# Changing a Minibinder Against a Bacterial Macro Domain

The target, a bacterial macro domain-containing protein: MERHTKIFVFGSNLAGRHGKGAALFARQYHGAINGKGEGFQGASYAIPTKNQKLESLPLEQIKEAANRFKAFAATHPEMLFQVTPIGCGLAGYVPVEIAPMFEGCPDNCELPDEFRKVLERQAFF

The starting binder, 90 residues long: SAKNLSEAERRRLNAEIMEIMLARLREENPELARMFMEALHNEFGESKSDREIFESFDDQDFNEDADFLFTLVSPEAQAELREEMKRLRQ

Predicted complex (target, then binder):
């Protein structure tokens, strides 16, 4: 039986300061690294959606980070990535703006329902 | 206009906001809500209530955790939460 490591994919800020509950939650999956605002860290992956001042990043910067995530996920088929609706919290974007960034993500990515719904509607031309 | 809340009053307000957000998450995704609170209770002990834990958060921890929980609920819940938070903060 092949082992599968579940990786929690969450929205972050560029300073890498995670919330107290969010940090402890990420640590339970082998730790977000305080001070690291992007990338694989412990059993988690950070996609930045806010700058160091907690202001929303432009959609283009979030898209670039999402593309780096998809590339990482494609090279780690043994991992299972649980994607949260990044950017759709207090950063203020909505799923129709963010979900398209996850179009074509690898099969080892579990997208949130609201992203899947957006992508499914796009598939029914 | 600005409201001059003491630190204790602000912590109680922030904790109320966290509880409202957590309740919405429990309705929509009970597994994630359980995992979030389990991590907090593992750190702070099972004898503390959710409210007591949330009242211990500083403003930056509150901001990031509220944002985190907010991203985990549906767009419909987000709209309701924005109105509730506005009402609570005036």
């Amino acid at each position: 039986m092949e082992r599968h490591t579940k990786i929690f994919v969450f929205g972050s800020n560029l300073a890498g300061r995670h919330g107290k509950g969010a940090a402890l939650f990420a640590r339970q999956y082998h730790g977000a690294i305080n001070g690291k605002g992007e990338g694989f860290q412990g059993a988690s992956y950070a996609i930045p959606t806010k700058n160091q001042k907690l202001e929303s990043l432009p959609l283009e910067q979030i898209k670039e980070a999402a593309n780096r995530f998809k590339a990482f996920a494609a090279t780690h088929p043994e991992m299972l990535f649980q994607v949260t609706p990044i950017g759709c919290g207090l950063a203020g974007y909505v799923p129709v703006e963010i979900a398209p960034m996850f179009e074509g993500c690898p099969d080892n990515c579990e997208l949130p329902d609201e992203f899947r719904k957006v992508l499914e509607r796009q598939a029914f031309f | 206009s600005a409201k001059n809340l003491s630190e204790a009053e602000r912590r109680r307000l922030n904790a109320e906001i966290m509880e409202i957000m957590l309740a919405r998450l429990r309705e929509e995704n009970p597994e994630l809500a359980r995992m979030f609170m389990e991590a907090l209770h593992n750190e702070f002990g099972e004898s503390k209530s959710d409210r007591e834990i949330f009242e211990s958060f500083d403003d930056q921890d509150f901001n990031e955790d509220a944002d985190f929980l907010f991203t985990l609920v549906s767009p419909e819940a987000q709209a309701e939460l924005r109105e509730e938070m506005k009402r609570l903060r005036q």

The site on the target included a glycine-rich loop (G19, K20, G21) leading into a helix bearing A22, L24, F25, R27, Q28 and Y29. Other loops contributed K50, K53, L54, P85 and the stretch from C88 to G92. F8 came from a strand, and D113, E114 and K117 from another helix.

All structures here were computed rather than measured, so every binding effect is a prediction. Each step was compared with the incumbent, the best design up to that point.

## Step 1: N63D/F70A

Both changes lay in binder helix 4. The starting design had no reliable pose, so neither N63 nor F70 had assignable contacts. For the N63D/F70A variant, predicted affinity improved greatly, and it became the incumbent.

D63 only grazed target A91, and A70 made no stable contact. Removing a bulky ring or adding a negative charge may have helped the helix settle, but the contacts did not explain the gain.

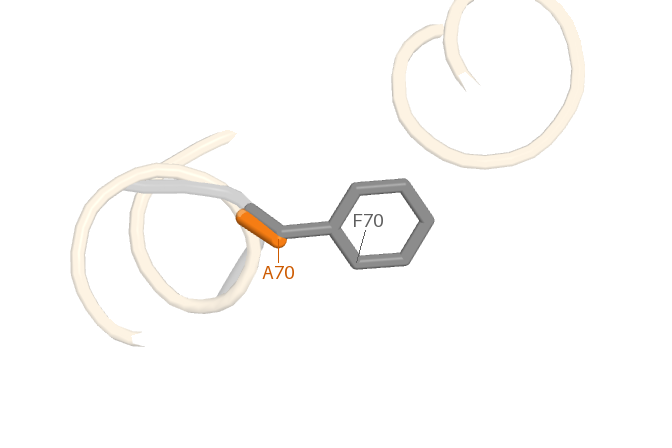
F70A, with the old binder laid onto the new pose and no target residue near enough to draw; close-ups show old side chains gray, new ones orange and target residues blue. The close-ups each come from a single predicted structure, whose polar contacts are dashed; the text goes by what most predictions agree on, which may be fewer bonds.

## Step 2: Q60M/D63I

In helix 4, Q60 rested against target L54, while D63 brushed target A91. When Q60M/D63I was applied, predicted binding went down sharply.

No reliable pose remained. Both replacements were hydrophobic, which may have suited a surface near target K50 and K53 poorly.

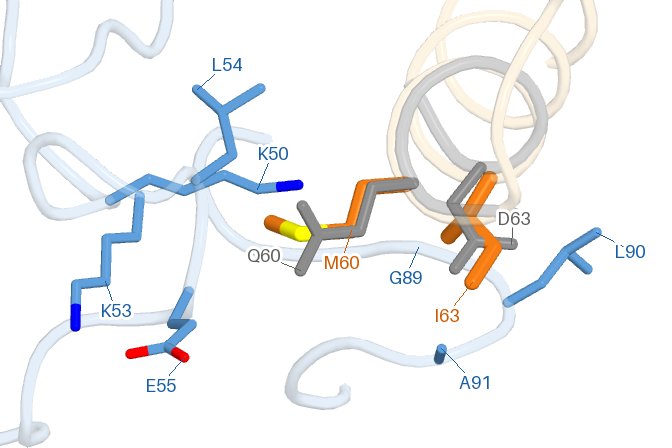
Q60M/D63I laid onto the earlier pose, with target K50, K53, L54 and L90.

## Step 3: R89M

Binder R89, in helix 5, had no lasting contact with the target. On the modelled evidence, R89M was a large loss for binding.

M89 made no contact either, but the interface changed elsewhere. Binder F36 and L40 now met target G21, and binder A39 met target F25. Lost were binder M35's hydrogen bond to target Y29, binder E43's salt bridge to target R27, and binder E64's packing on target K20. The new packing apparently did not compensate, though why this change acted at a distance was unclear.

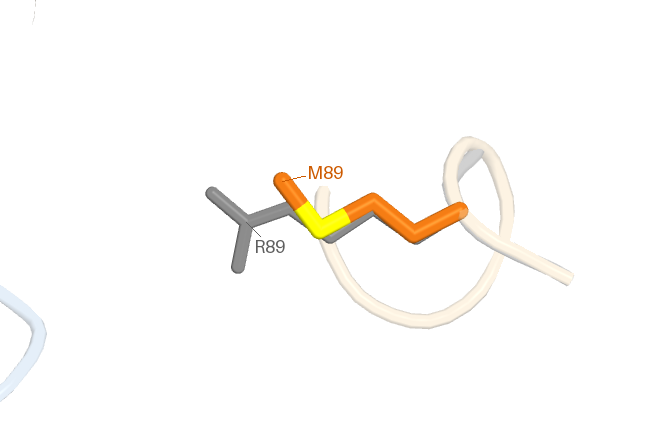
R89M, with the old binder laid onto the new pose and no target residue within drawing range.

## Step 4: M35G/A66I

M35, in helix 2, lay against target F25 and Y29 and made a backbone hydrogen bond to Y29. A66, in helix 4, grazed target L90. In the M35G/A66I variant, the predicted bond with the target was far weaker than in the incumbent.

The pose became uncertain. Glycine removes the side chain and destabilizes helices, while isoleucine adds branched bulk, so either could have been responsible.

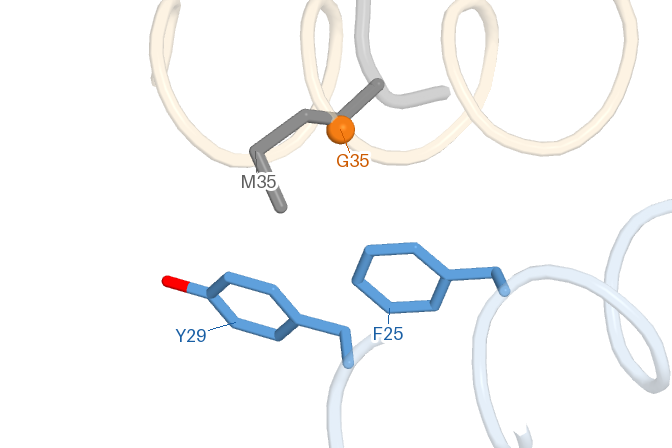
M35G beside target F25 and Y29.

## Step 5: L40A/F62Y

L40, in helix 2, packed against target L24, whereas F62, in helix 4, had no stable contact. Compared with the incumbent, the binder carrying L40A/F62Y showed a large loss of predicted affinity.

It could not be placed reliably. Alanine may have been too short to reach target L24, or the tyrosine hydroxyl may have disturbed the binder's own packing.

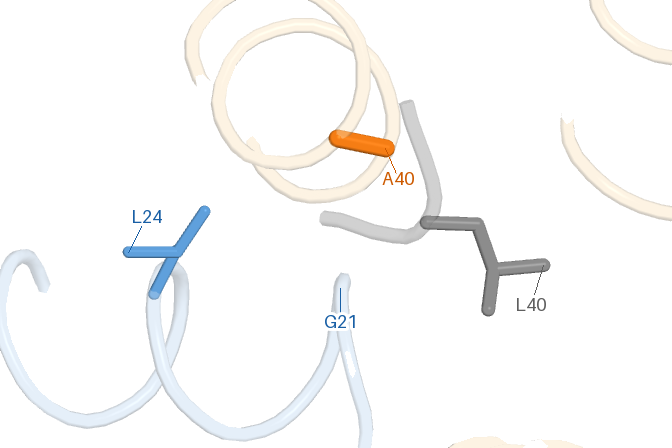
L40A beside target G21 and L24.

## Step 6: D67S

D67, in helix 4, sat against target G89 and hydrogen-bonded to the backbone of target L90. The model's output for D67S was severely impaired binding.

The variant had no dependable pose, and this single change was accountable. A carboxylate is a good acceptor for a loop's exposed backbone NH groups, and the shorter, neutral serine probably could not substitute.

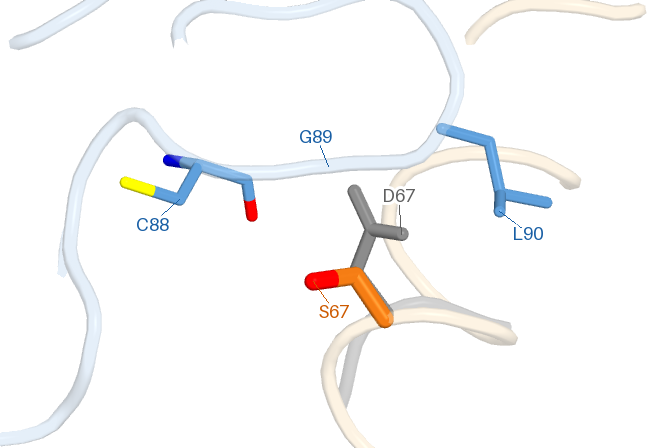
D67S laid onto the earlier pose, with target C88, G89 and L90.

## Step 7: D61E/E64K

Both helix 4 acids packed against target K20. D61 formed a salt bridge with that lysine, and E64 formed one with target K50. For the D61E/E64K variant, computed affinity declined steeply.

No convincing pose emerged. Placing a positive charge beside the target's lysines was the likelier cause, although lengthening D61 could also have spoiled its salt bridge.

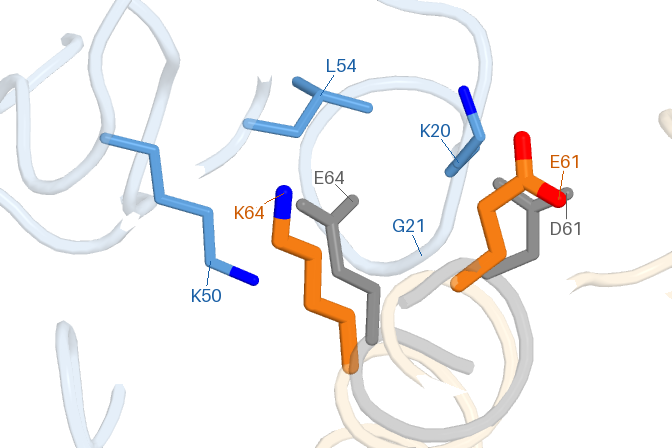
D61E/E64K laid onto the earlier pose, with target K20, G21, K50 and L54.

## Step 8: A39H/E64Y

A39, in helix 2, nestled against target L24 and Q28, while E64 engaged target K20 and K50. With A39H/E64Y applied, expected binding fell a long way.

The binder lost its defined placement. Histidine may have crowded a space suited to a methyl group, and tyrosine lacked the charge for a salt bridge.

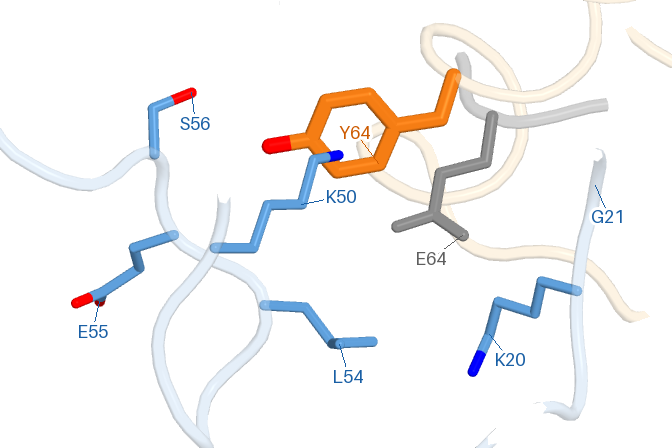
E64Y laid onto the earlier pose, with target K20, K50 and L54.

## Step 9: L40V/F68V

L40 touched target L24, and F68, in helix 4, covered target G21, A22 and F25. Judged by the prediction, L40V/F68V was a major loss for binding.

The model found no secure pose. Valine is hydrophobic but smaller than either original and less comfortable in a helix, so the pair may have left gaps or loosened the fold.

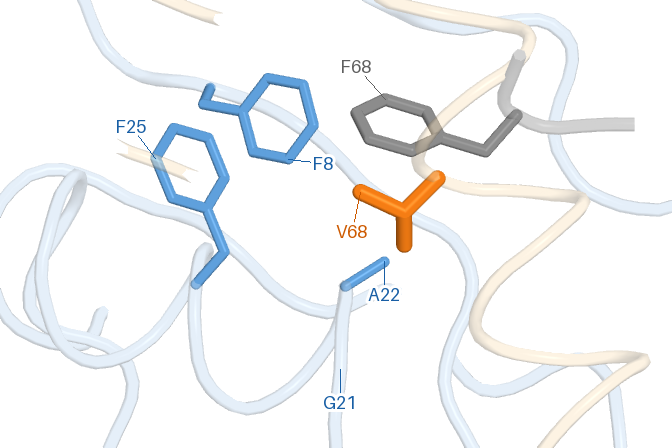
F68V with target F8, G21, A22 and F25.

## Step 10: A66S/F68D

Within helix 4, A66 lightly touched target L90, and F68 lay over target G21, A22 and F25. In the A66S/F68D variant, the modelled association was much weaker than in the incumbent.

Again the pose was unresolved. Burying a charge against a nonpolar patch is costly, and both F68 replacements had removed the ring. Neither was tested alone, however.

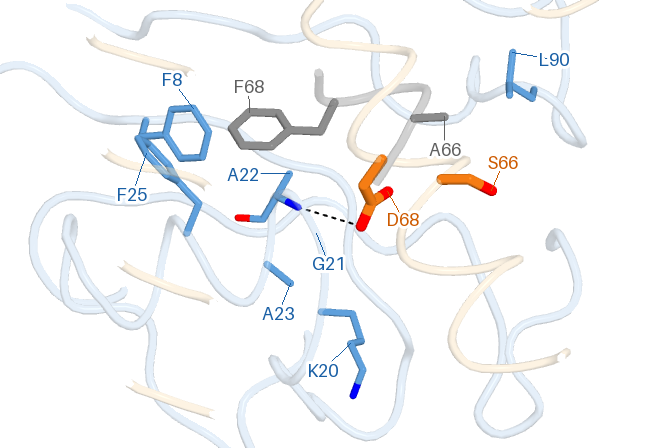
A66S/F68D with target F8, G21, A22, F25 and L90.

## Step 11: E38D/L40I

In helix 2, E38 hydrogen-bonded to target Y29, and L40 leaned on target L24. Relative to the incumbent, the binder carrying E38D/L40I showed a heavy loss of predicted affinity.

These conservative changes left no reliable pose. Aspartate has less reach than glutamate, and isoleucine branches closer to the backbone than leucine, so geometry may have mattered as much as chemical class.

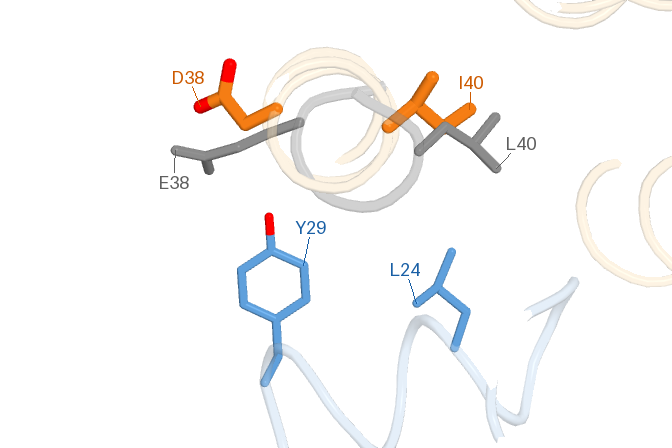
E38D/L40I laid onto the earlier pose, with target L24 and Y29.

## Step 12: M35F/E43V

Along helix 2, M35 contacted target F25 and Y29, while E43 packed against target L24 and formed a salt bridge with target R27. The calculation for M35F/E43V gave greatly impaired binding.

The placement was no longer trustworthy. Valine could not pair with arginine, and a rigid ring may have fitted the target's aromatics less well than flexible methionine.

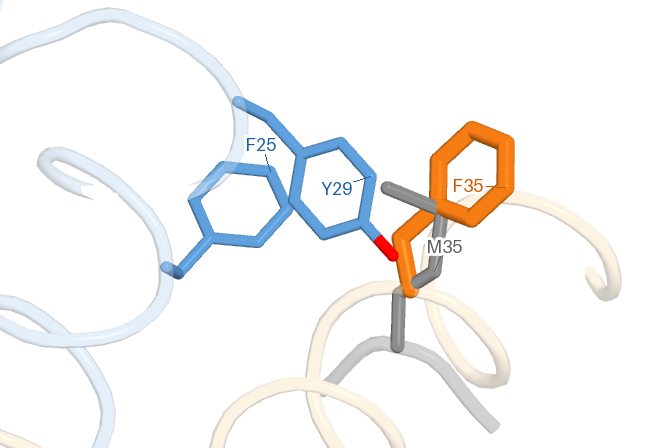
M35F beside target F25 and Y29.

## Step 13: F44Y

F44, in helix 2, made only glancing contact with target G19 and L24. For the F44Y variant, predicted affinity improved, and it became the incumbent.

Y44 hydrogen-bonded to the backbone of target G19. The added hydroxyl probably turned a loosely placed ring into a specific partner for the loop.

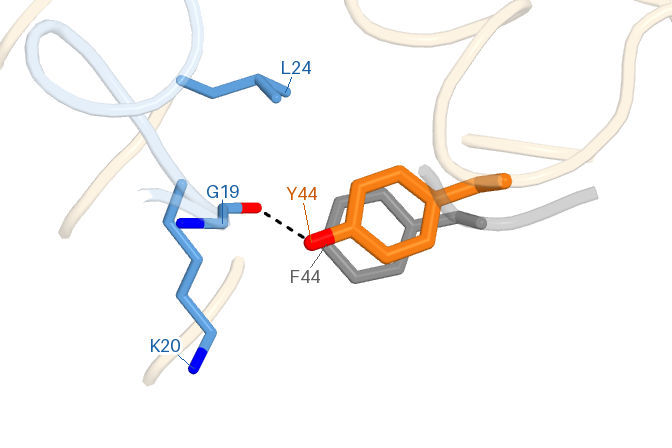
F44Y with target G19, K20 and L24.

## Step 14: E64Y

E64, in helix 4, lay against target K20 and K50 and formed a salt bridge with K50. When E64Y was applied alone, computed binding dropped sharply.

No dependable pose survived, so this change could do the damage without A39H. Both replacements tried here, lysine and tyrosine, removed the negative charge, suggesting that the target's lysines called for an acid.

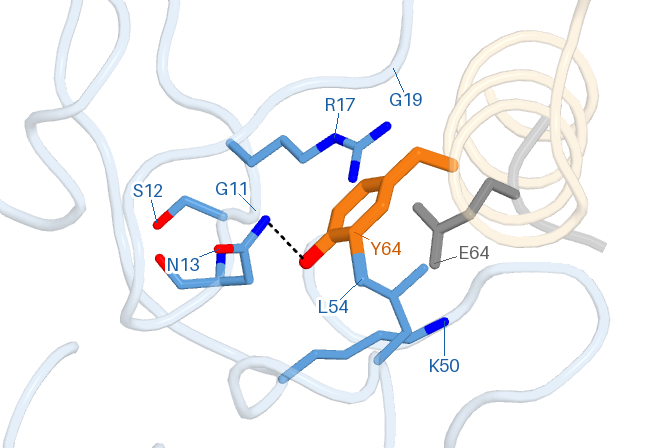
E64Y with target G19, K50 and L54 among the surrounding residues.

## Step 15: M35Q/F36M

In helix 2, M35 held its packing on target F25 and Y29 and its backbone hydrogen bond to Y29, while F36 skimmed target F25. By the model's account, M35Q/F36M was a large loss for binding.

The pose shifted. Q35 only brushed target F25, and M36 settled against target A22 and F25. Binder L40 gained contact with target G21, binder F57 with target K20, and binder Y44 hydrogen-bonded to that lysine's backbone. However, binder E38 lost its bond to target Y29, and binder A39 left target L24 and Q28. As in step 3, new contacts apparently could not offset a weaker hold on the target helix.

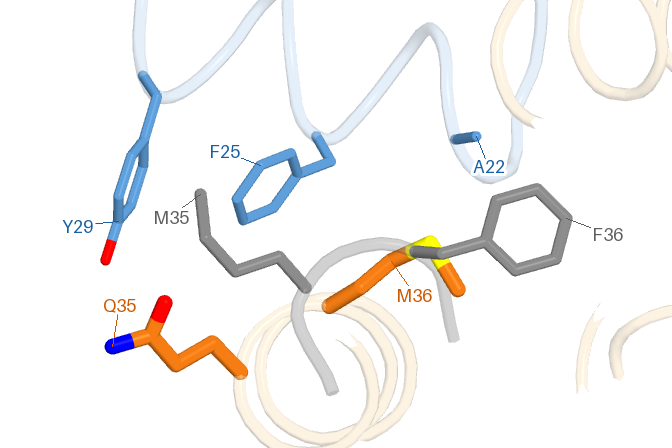
M35Q/F36M with target A22, F25 and Y29.

## Step 16: M21I/D65N

Binder M21, in helix 1, grazed target L90, and D65, in helix 4, hydrogen-bonded to the backbone of target G21. In the M21I/D65N variant, the predicted bond with the target was far stronger than in the incumbent, which it replaced.

I21 had no stable contact, N65 kept the bond to target G21, and binder Y44 lost its bond to target G19. These contacts did not account for the gain. A neutral amide may have been cheaper to bury than a carboxylate, or isoleucine may have steadied the fold.

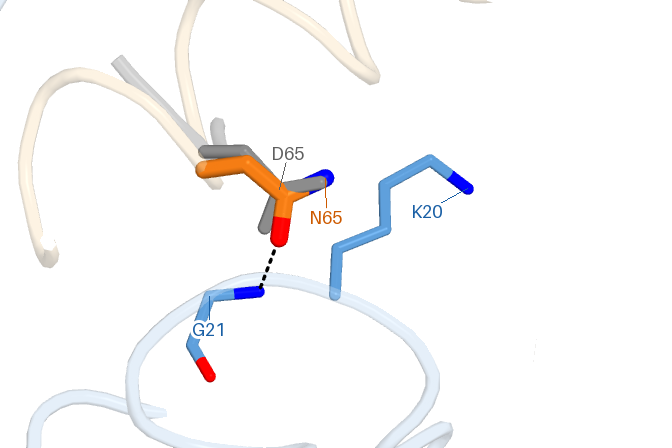
D65N beside target K20 and G21.

## Step 17: L32W/F62Y

L32, in helix 2, rested on target F25, and F62, in helix 4, just reached target L90. Compared with the incumbent, the binder carrying L32W/F62Y showed a loss of predicted affinity.

Neither new ring kept a stable contact, and binder D67 no longer packed against target L90. Tryptophan may have been too large for leucine's place, although F62Y had also featured in the loss at step 5.

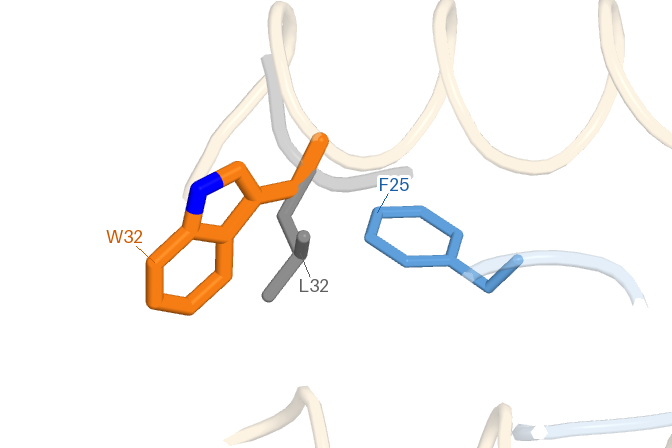
L32W beside target F25.

## Step 18: K3E

K3, in a loop at the binder's N-terminus, had no lasting target contact. The model's output for K3E was essentially unaltered binding, so the incumbent stayed.

E3 also made no contact, and its reversed charge was presumably too remote to matter.

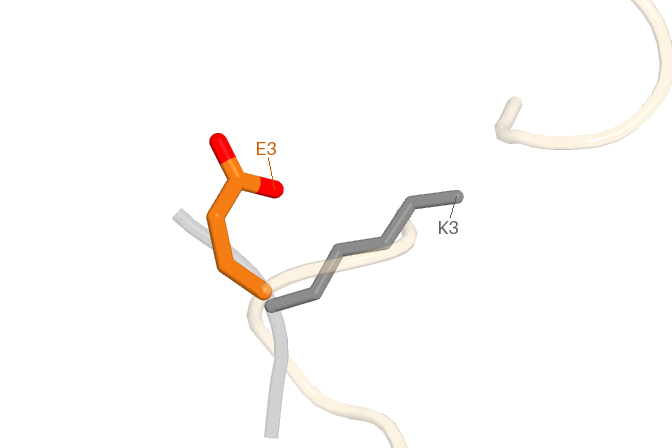
K3E, with no target residue close enough to draw.

## Step 19: D59E

D59 belonged to helix 4 but made no stable contact with the target. For the D59E variant, predicted affinity held about steady, and the incumbent was retained.

E59 likewise stayed clear. With the charge preserved and no partner to align with, the extra length probably mattered little.

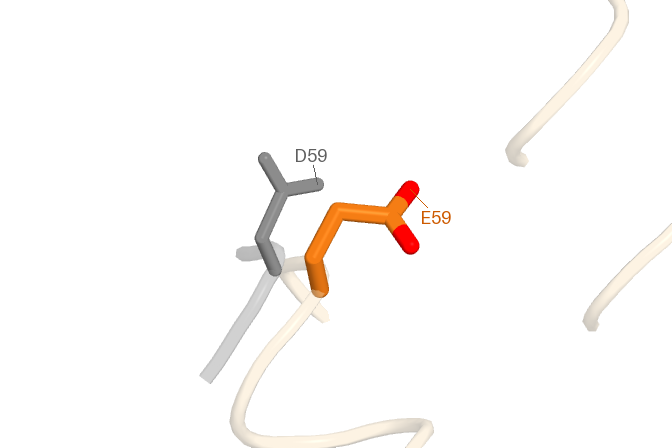
D59E, with no target residue near enough to show.

## The resulting design

The best design came from step 16 and carried M21I/F44Y/N63D/D65N/F70A. It had a confidently modelled interface and far better predicted binding than the start.

Its sequence: SAKNLSEAERRRLNAEIMEIILARLREENPELARMFMEALHNEYGESKSDREIFESFDDQDFDENADFLATLVSPEAQAELREEMKRLRQ

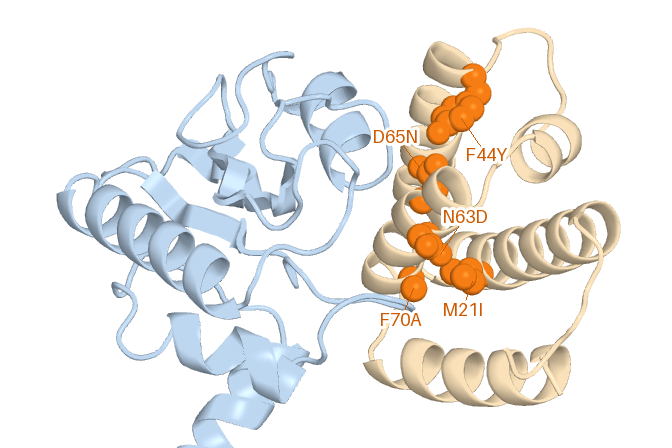
The final complex, with the target pale blue, the binder pale orange and side chains differing from the start as orange spheres.

## What the predictions favored

Along binder helix 4, the predictions favored acids facing the target's lysines: D61 for target K20 and E64 for target K50. Loop backbones took hydrogen bonds from polar side chains, with binder Q60 reaching target K53, binder N65 reaching target G21 and binder D67 reaching target L90. Binder F68 supplied an aromatic ring against target F8, G21, A22 and F25.

On helix 2, they favored aliphatic L32 and flexible M35 against target F25, and small A39 against target L24 and Q28. Polar E38, N42 and E43 paired with target Y29, Q28 and R27, respectively. Tyrosine was preferred to phenylalanine at binder position 44, although its hydrogen bond did not persist. Binder T71, P75, Q78 and M85 extended the interface to target P85, D113, E114 and L90, respectively, but were never varied.

The clearest things to avoid, each isolated by a single change, were replacing the acid at binder position 64 or 67 and introducing R89M, despite that position's lack of contact. Paired changes also argued, less decisively, against shrinking binder F68, replacing binder M35 or L40, and adding bulk at binder positions 32 and 39.